How does a binder grip a surface that mixes greasy side chains with charged ones? The site on this YolD-like family protein from Parolsenella sets nonpolar I34, L38, V67 and F89 among R23, R42, K43, R72 and E90, across helices, strands and loops. Covering the former sheds water favorably, but burying the latter without partners is costly.

Target sequence: MPFSALNGYYDLVREQERTAEPRHAMTEERAERISRMLARLRKGDVISVVHYAHSAYVTTSGVVRQVDATFRTLELAGRGAAPGPRILFEDIWELDWQR

Starting nanobody (VHH): EVQLQASGGGLVQAGGSLRLSCAASGSFLLIFPSAWYRQSPGKERELVAKSDYNSITYADSVKGRFTISNDAAKNTVDLQMNSLKPEDTAVYYCNANVFVIRGGRLSLDDVWGQGTQVTVSS

Residues are numbered sequentially along each chain, not by an antibody scheme. Every mutation is in the binder, and each candidate is compared with its parent, the best design so far. All structures and binding outcomes here are computed predictions, not measurements.

## Candidate 1

Q: What does I31V/N54S/G104A do?

A: Predicted affinity is about unchanged, and the parent stays. In CDR3, A104 keeps glycine's backbone hydrogen bond to target M26 and rests its methyl on target A25. CDR2 position 54 loses a faint touch on target Q66, while CDR1 position 31 has no stable contact either way.

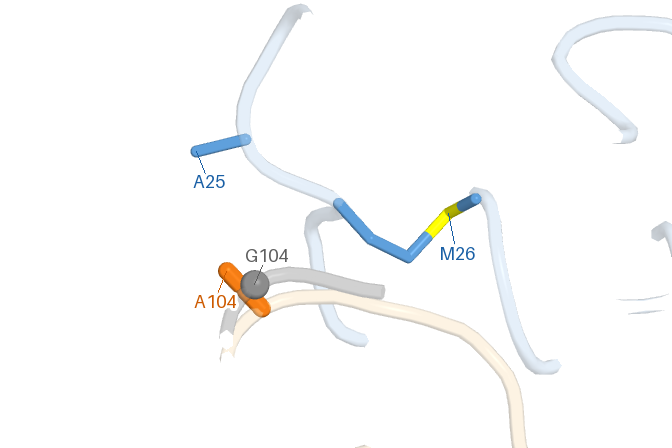
G104A beside target A25 and M26, with the old side chain gray, the new one orange and target residues blue. The close-ups each come from a single predicted structure, whose polar contacts are dashed; the text follows the consensus of the predictions, so the two can differ.

## Candidate 2

Q: How does I31W/F99N/L108Y fare?

A: Computed binding goes down sharply, with no reliable pose, so it is dropped. In the parent's CDR3, F99 lies against the target's S35, L38 and F89, and L108 against its A69, R72 and F89. Disturbing this nonpolar cluster may be the cause, though no mutation is isolated.

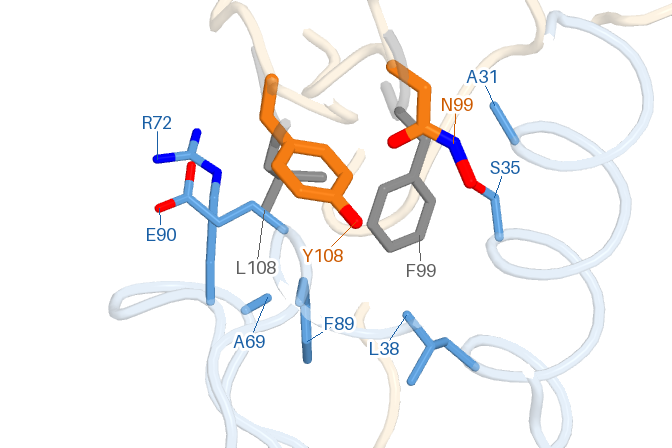
L108Y and F99N, with target residues including L38, R72 and F89.

## Candidate 3

Q: What comes of L30V, in CDR1?

A: Predicted affinity is higher, and this becomes the parent. Neither leucine nor valine holds a stable target contact in this comparison, so the contacts leave the gain unexplained.

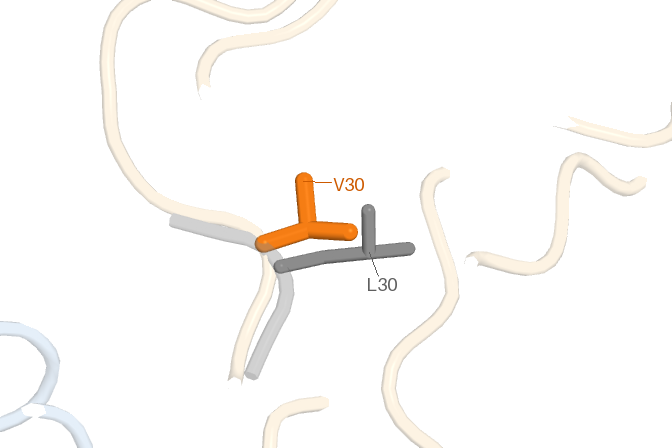
L30V, with no target residue near enough to draw.

## Candidate 4

Q: And L29W, next door?

A: It is predicted to be tolerated, without advantage, and is not kept. Leucine's packing on target R36 disappears, while binder Y53 gains packing and a backbone hydrogen bond at target L41. The changes may offset each other.

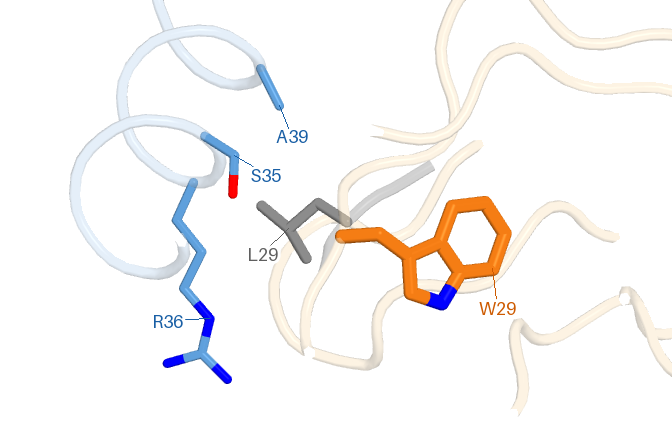
L29W near target S35, R36 and A39.

## Candidate 5

Q: What happens with Y53H/F99Y/L106W?

A: It scores far below the parent in the model, yields no trustworthy pose and is discarded. The parent's Y53 lies on target R42, Q66 and V67, and its L106 on target A31, I34 and F89. Tryptophan could crowd that patch, or the hydroxyl of Y99 could be buried unpaired.

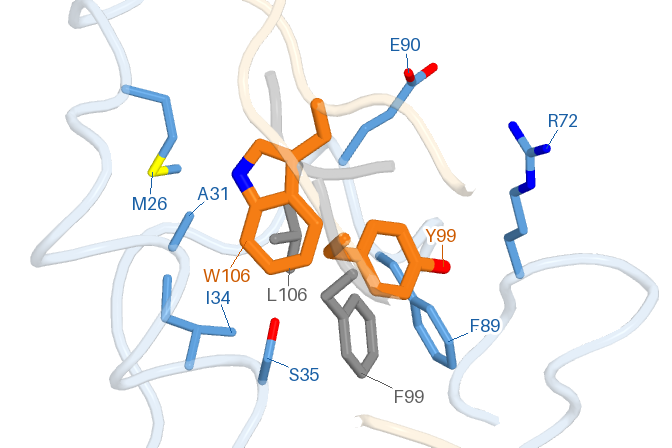
L106W and F99Y, with target residues including I34, S35 and F89.

## Candidate 6

Q: What is the effect of Y53F/N54D/D109E?

A: The set is predicted to be advantageous and is carried forward. Lacking a hydroxyl, F53 gives up a hydrogen bond to the backbone of target K43 but packs more widely, along target L41–K43 and V64–V67. D54 brings negative charge near target R42 and K43, though it only grazes them, and E109 makes no lasting contact. Packing and charge may both contribute.

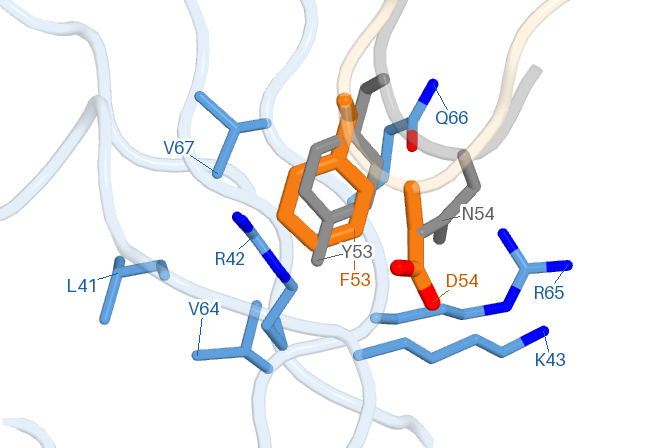
Y53F and N54D beside target L41–K43 and V64–V67.

## Candidate 7

Q: Where does F32L/F53N/V98L lead?

A: Predicted affinity is lower, so the parent stands. CDR1's F32 sat on target A39 and V67, whereas L32 merely brushes target A69. N53 retains none of the ring's contacts, and position 98 stays off the interface. The lost packing plausibly explains the decline.

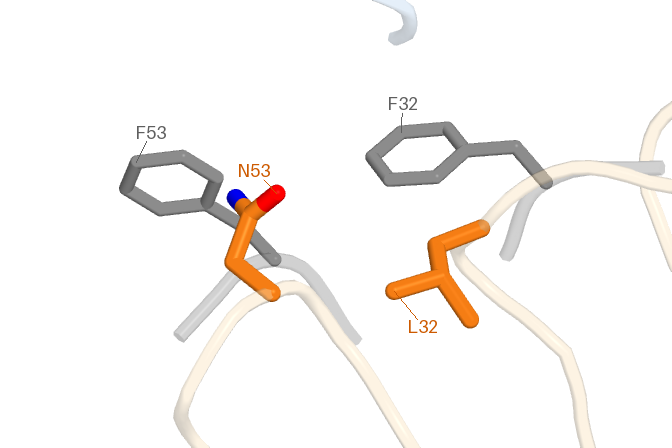
F53N and F32L, with the old binder laid onto the new pose and no target residue near enough to draw.

## Candidate 8

Q: How does V30P/N97T/L106V compare?

A: It is expected to reduce affinity greatly and is set aside. V30, which in this parent packs on target S35 and R36, becomes a proline that only skims target A39. T97 loses a light touch on target A69. V106 shifts from target I34 to M26 and E90, and binder R105 loses its salt bridge to E90, suggesting a displaced CDR3.

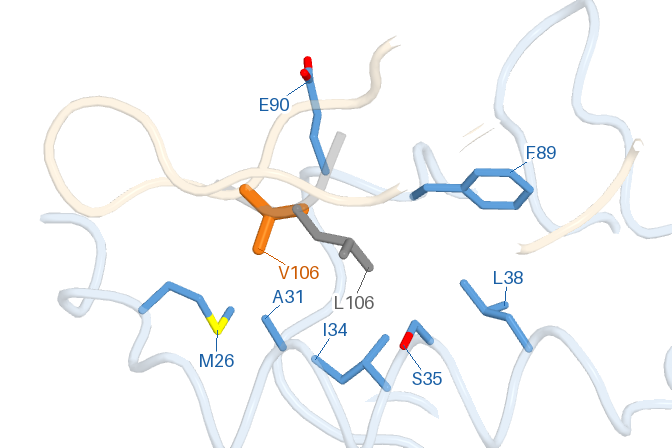
L106V, with target residues including M26, I34 and E90.

## Candidate 9

Q: What about F53L alone?

A: Computed binding goes down, and F53 stays. Leucine holds only target V67, whereas the ring also reached the L41–K43 loop. Being nonpolar is apparently not enough here.

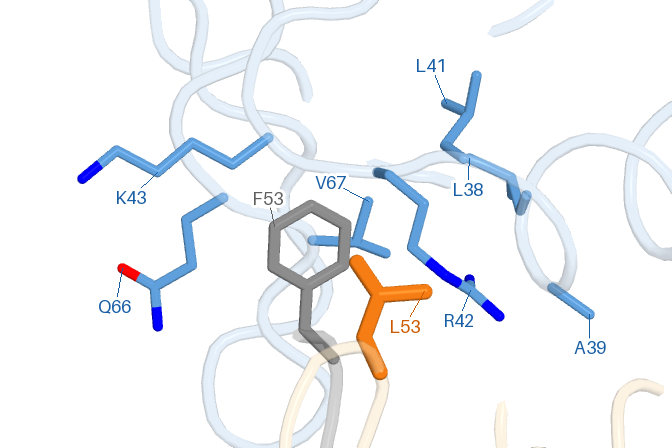
F53L, with target residues including L41, R42 and V67.

## Candidate 10

Q: What does F99K do?

A: It is predicted to be severely damaging, leaves no dependable pose and is rejected. Lysine puts a charge where the ring met target S35, L38 and F89, probably paying to shed water with no acidic partner in return.

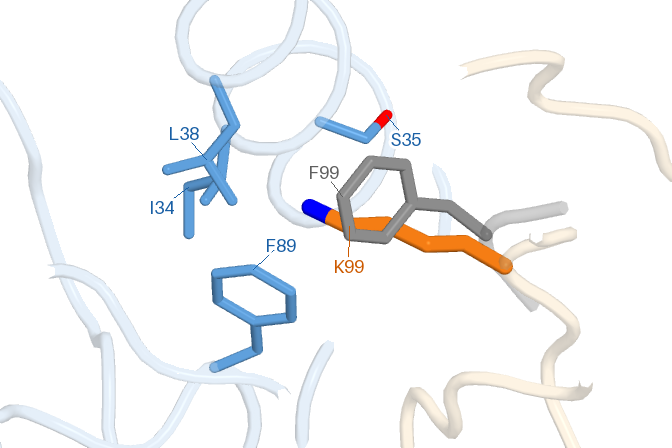
F99K laid onto the parent's pose, near target I34, S35, L38 and F89.

## Candidate 11

Q: And F99L?

A: Predicted affinity is about level, so the parent is retained. L99 keeps only target S35, and binder R105 loses packing on target E90, but binder L29 and L106 pick up target S35 and M26, respectively. A smaller nonpolar residue seems acceptable when other contacts adjust.

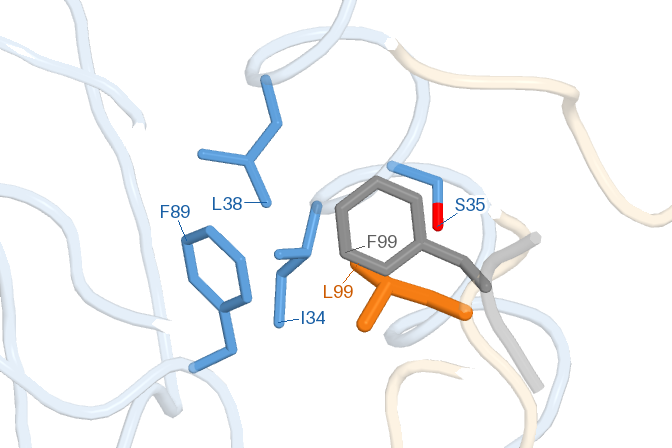
F99L near target I34, S35, L38 and F89.

## Candidate 12

Q: What follows from F53Y/F99W/S107R?

A: Computed binding falls steeply, and nothing is kept. W99 preserves phenylalanine's contacts, and R107 swaps a slight touch on target R72 for one on E90. Y53 leaves the target's L41–K43 loop for L38, A39, V67 and A69, while binder F32 loses target V67. This rearrangement may be costly, but no single mutation can be blamed.

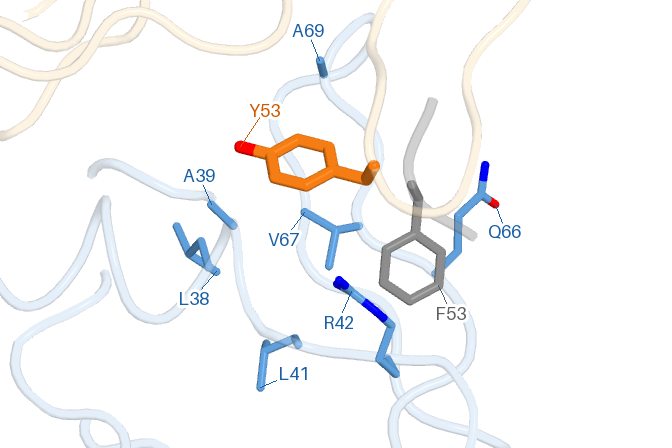
F53Y, with target residues including L38, A39, V67 and A69.

## Candidate 13

Q: How does F53Y/R105K/L108W turn out?

A: Predicted affinity is much lower, and the parent remains. Y53 reaches only target V67. K105 keeps the salt bridge to target E90 but not the packing, and W108 loses the backbone hydrogen bond to target R72. New contacts from binder F28 and F32, on target A31 and A69 respectively, seem not to compensate.

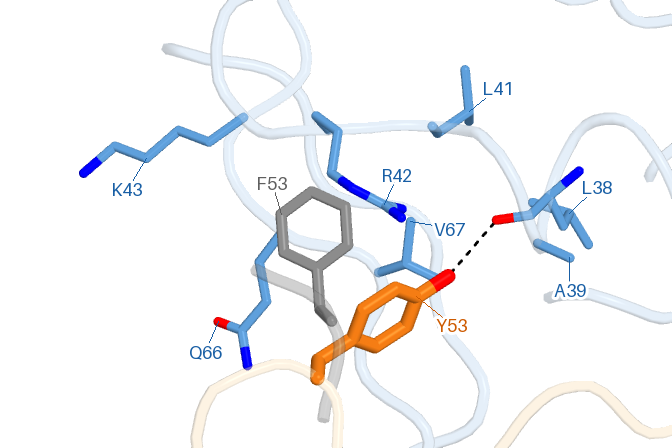
F53Y, with target residues including R42, K43 and V67.

## Candidate 14

Q: What results from F32N/F53T/I101P?

A: The combination is predicted to be highly damaging, has no credible pose and is dropped. Small polar residues replace both rings that covered target V67, and proline may bend CDR3 where I101 lay on target E28 and A31.

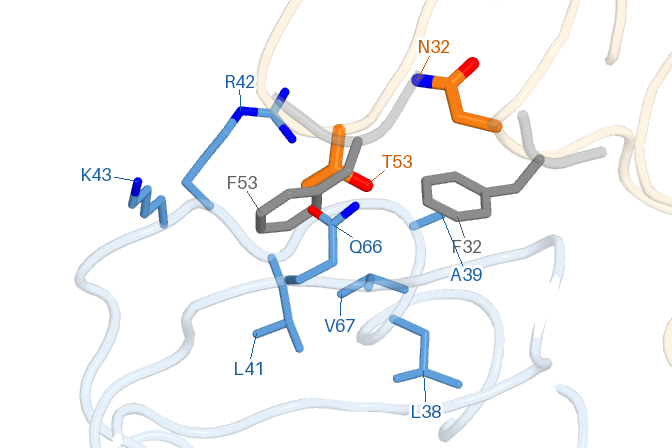
F53T and F32N laid onto the parent's pose, with target residues including A39, L41 and V67.

## Candidate 15

Q: What does I101P/G104D/R105Y bring?

A: In the model it scores far below the parent, which stays. P101 keeps target A31 but loses E28. D104 forfeits the backbone hydrogen bond to target M26, and neutral Y105 gives up the salt bridge to target E90. Losing these anchors likely outweighs removing the repulsion between R105 and target R23.

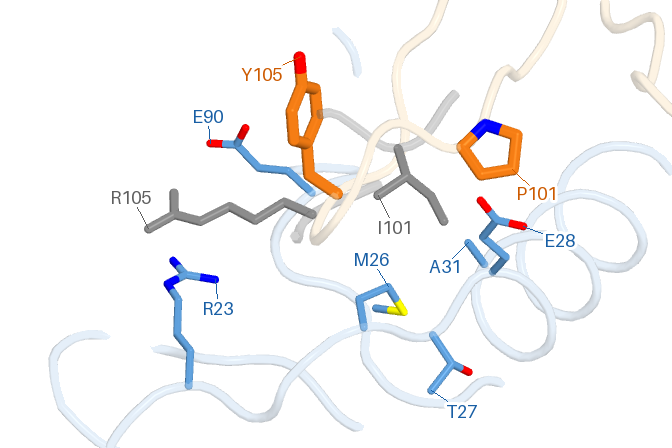
I101P and R105Y, with target residues including M26, E28, A31 and E90.

## Candidate 16

Q: How does F32L/P33A/F53N do?

A: It is expected to enhance affinity and becomes the parent. A33 gives up proline's contact with target A69, while L32 spreads over target A39, V67, A69 and F89. N53 packs on target A39 and V67 and hydrogen-bonds to the backbone of L41. Binder D54 now packs on target R42 and bonds to the backbone of K43.

Candidate 7 shares F32L/F53N yet has lower predicted affinity. Removing proline may let CDR1 settle, although that candidate also carries V98L, so P33A is not isolated.

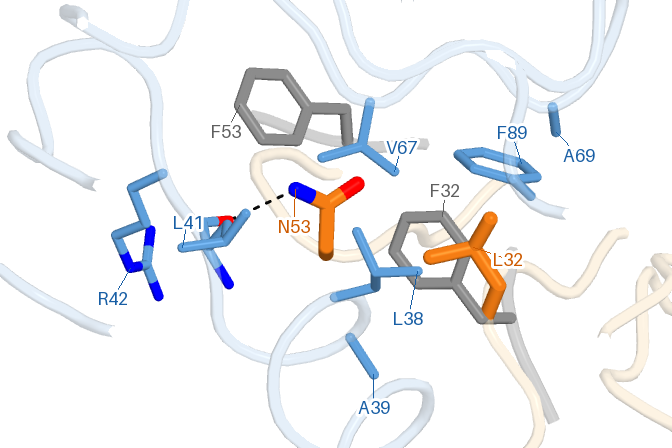
F53N and F32L, with target residues including A39, L41, V67 and F89.

## Candidate 17

Q: What happens with D54S/G104S/L106D?

A: Computed binding drops heavily, no convincing pose emerges, and the parent holds. D54S removes the carboxylate beside target R42 and K43, G104S alters the residue bonded to target M26, and L106D places a charge against nonpolar target I34. Any of these could contribute.

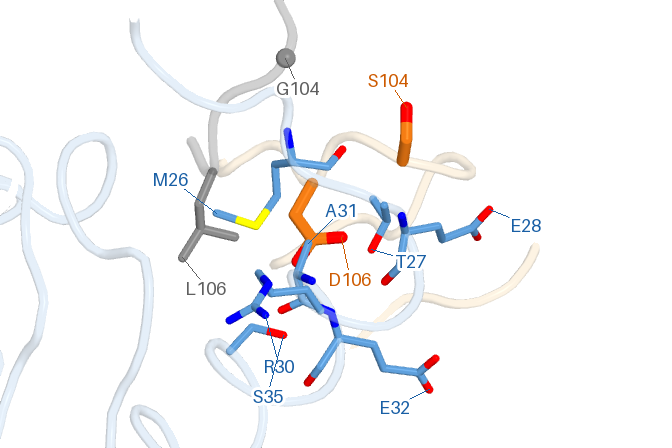
L106D and G104S laid onto the parent's pose, with target residues including M26, A31 and S35.

## The resulting design

Candidate 16 is the best overall, with a confidently modelled interface and predicted affinity far above the start. It carries L30V/F32L/P33A/Y53N/N54D/D109E.

Final sequence: EVQLQASGGGLVQAGGSLRLSCAASGSFLVILASAWYRQSPGKERELVAKSDNDSITYADSVKGRFTISNDAAKNTVDLQMNSLKPEDTAVYYCNANVFVIRGGRLSLEDVWGQGTQVTVSS

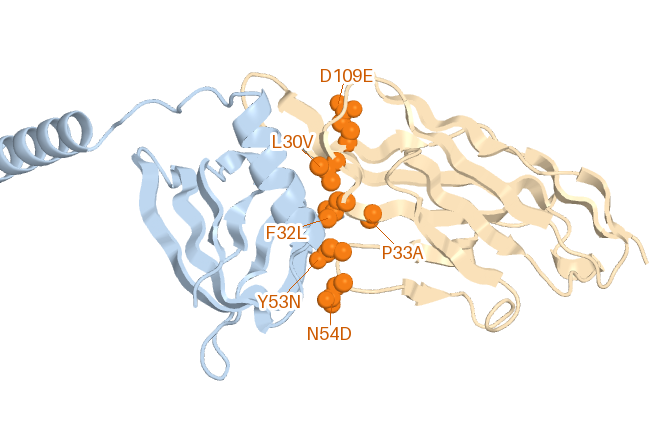
The whole final complex, target pale blue and binder pale orange, with side chains that differ from the start as orange spheres.

## What this target wants

The predictions favor nonpolar cover from CDR3: phenylalanine or leucine at 99 against the target's S35 helix, I101 on target A31, L106 on target I34, and L108 near target F89. Around these, they favor glycine or alanine at 104 for the backbone bond to target M26, and R105 paired with target E90.

In CDR1, they favor V30, and L32 over target V67 in the company of A33. In CDR2, position 53 does best when it also engages the target's L41–K43 loop, through phenylalanine's broad packing or, alongside L32/A33, asparagine's hydrogen bond. Acidic D54 sits beside that basic loop.

Single mutations argue against lysine at 99 and leucine at 53. With less certainty, since they appear only in combinations, the predictions also disfavor proline at 30 or 101, aspartate at 104 or 106, and bulky aromatics at 106 or 108.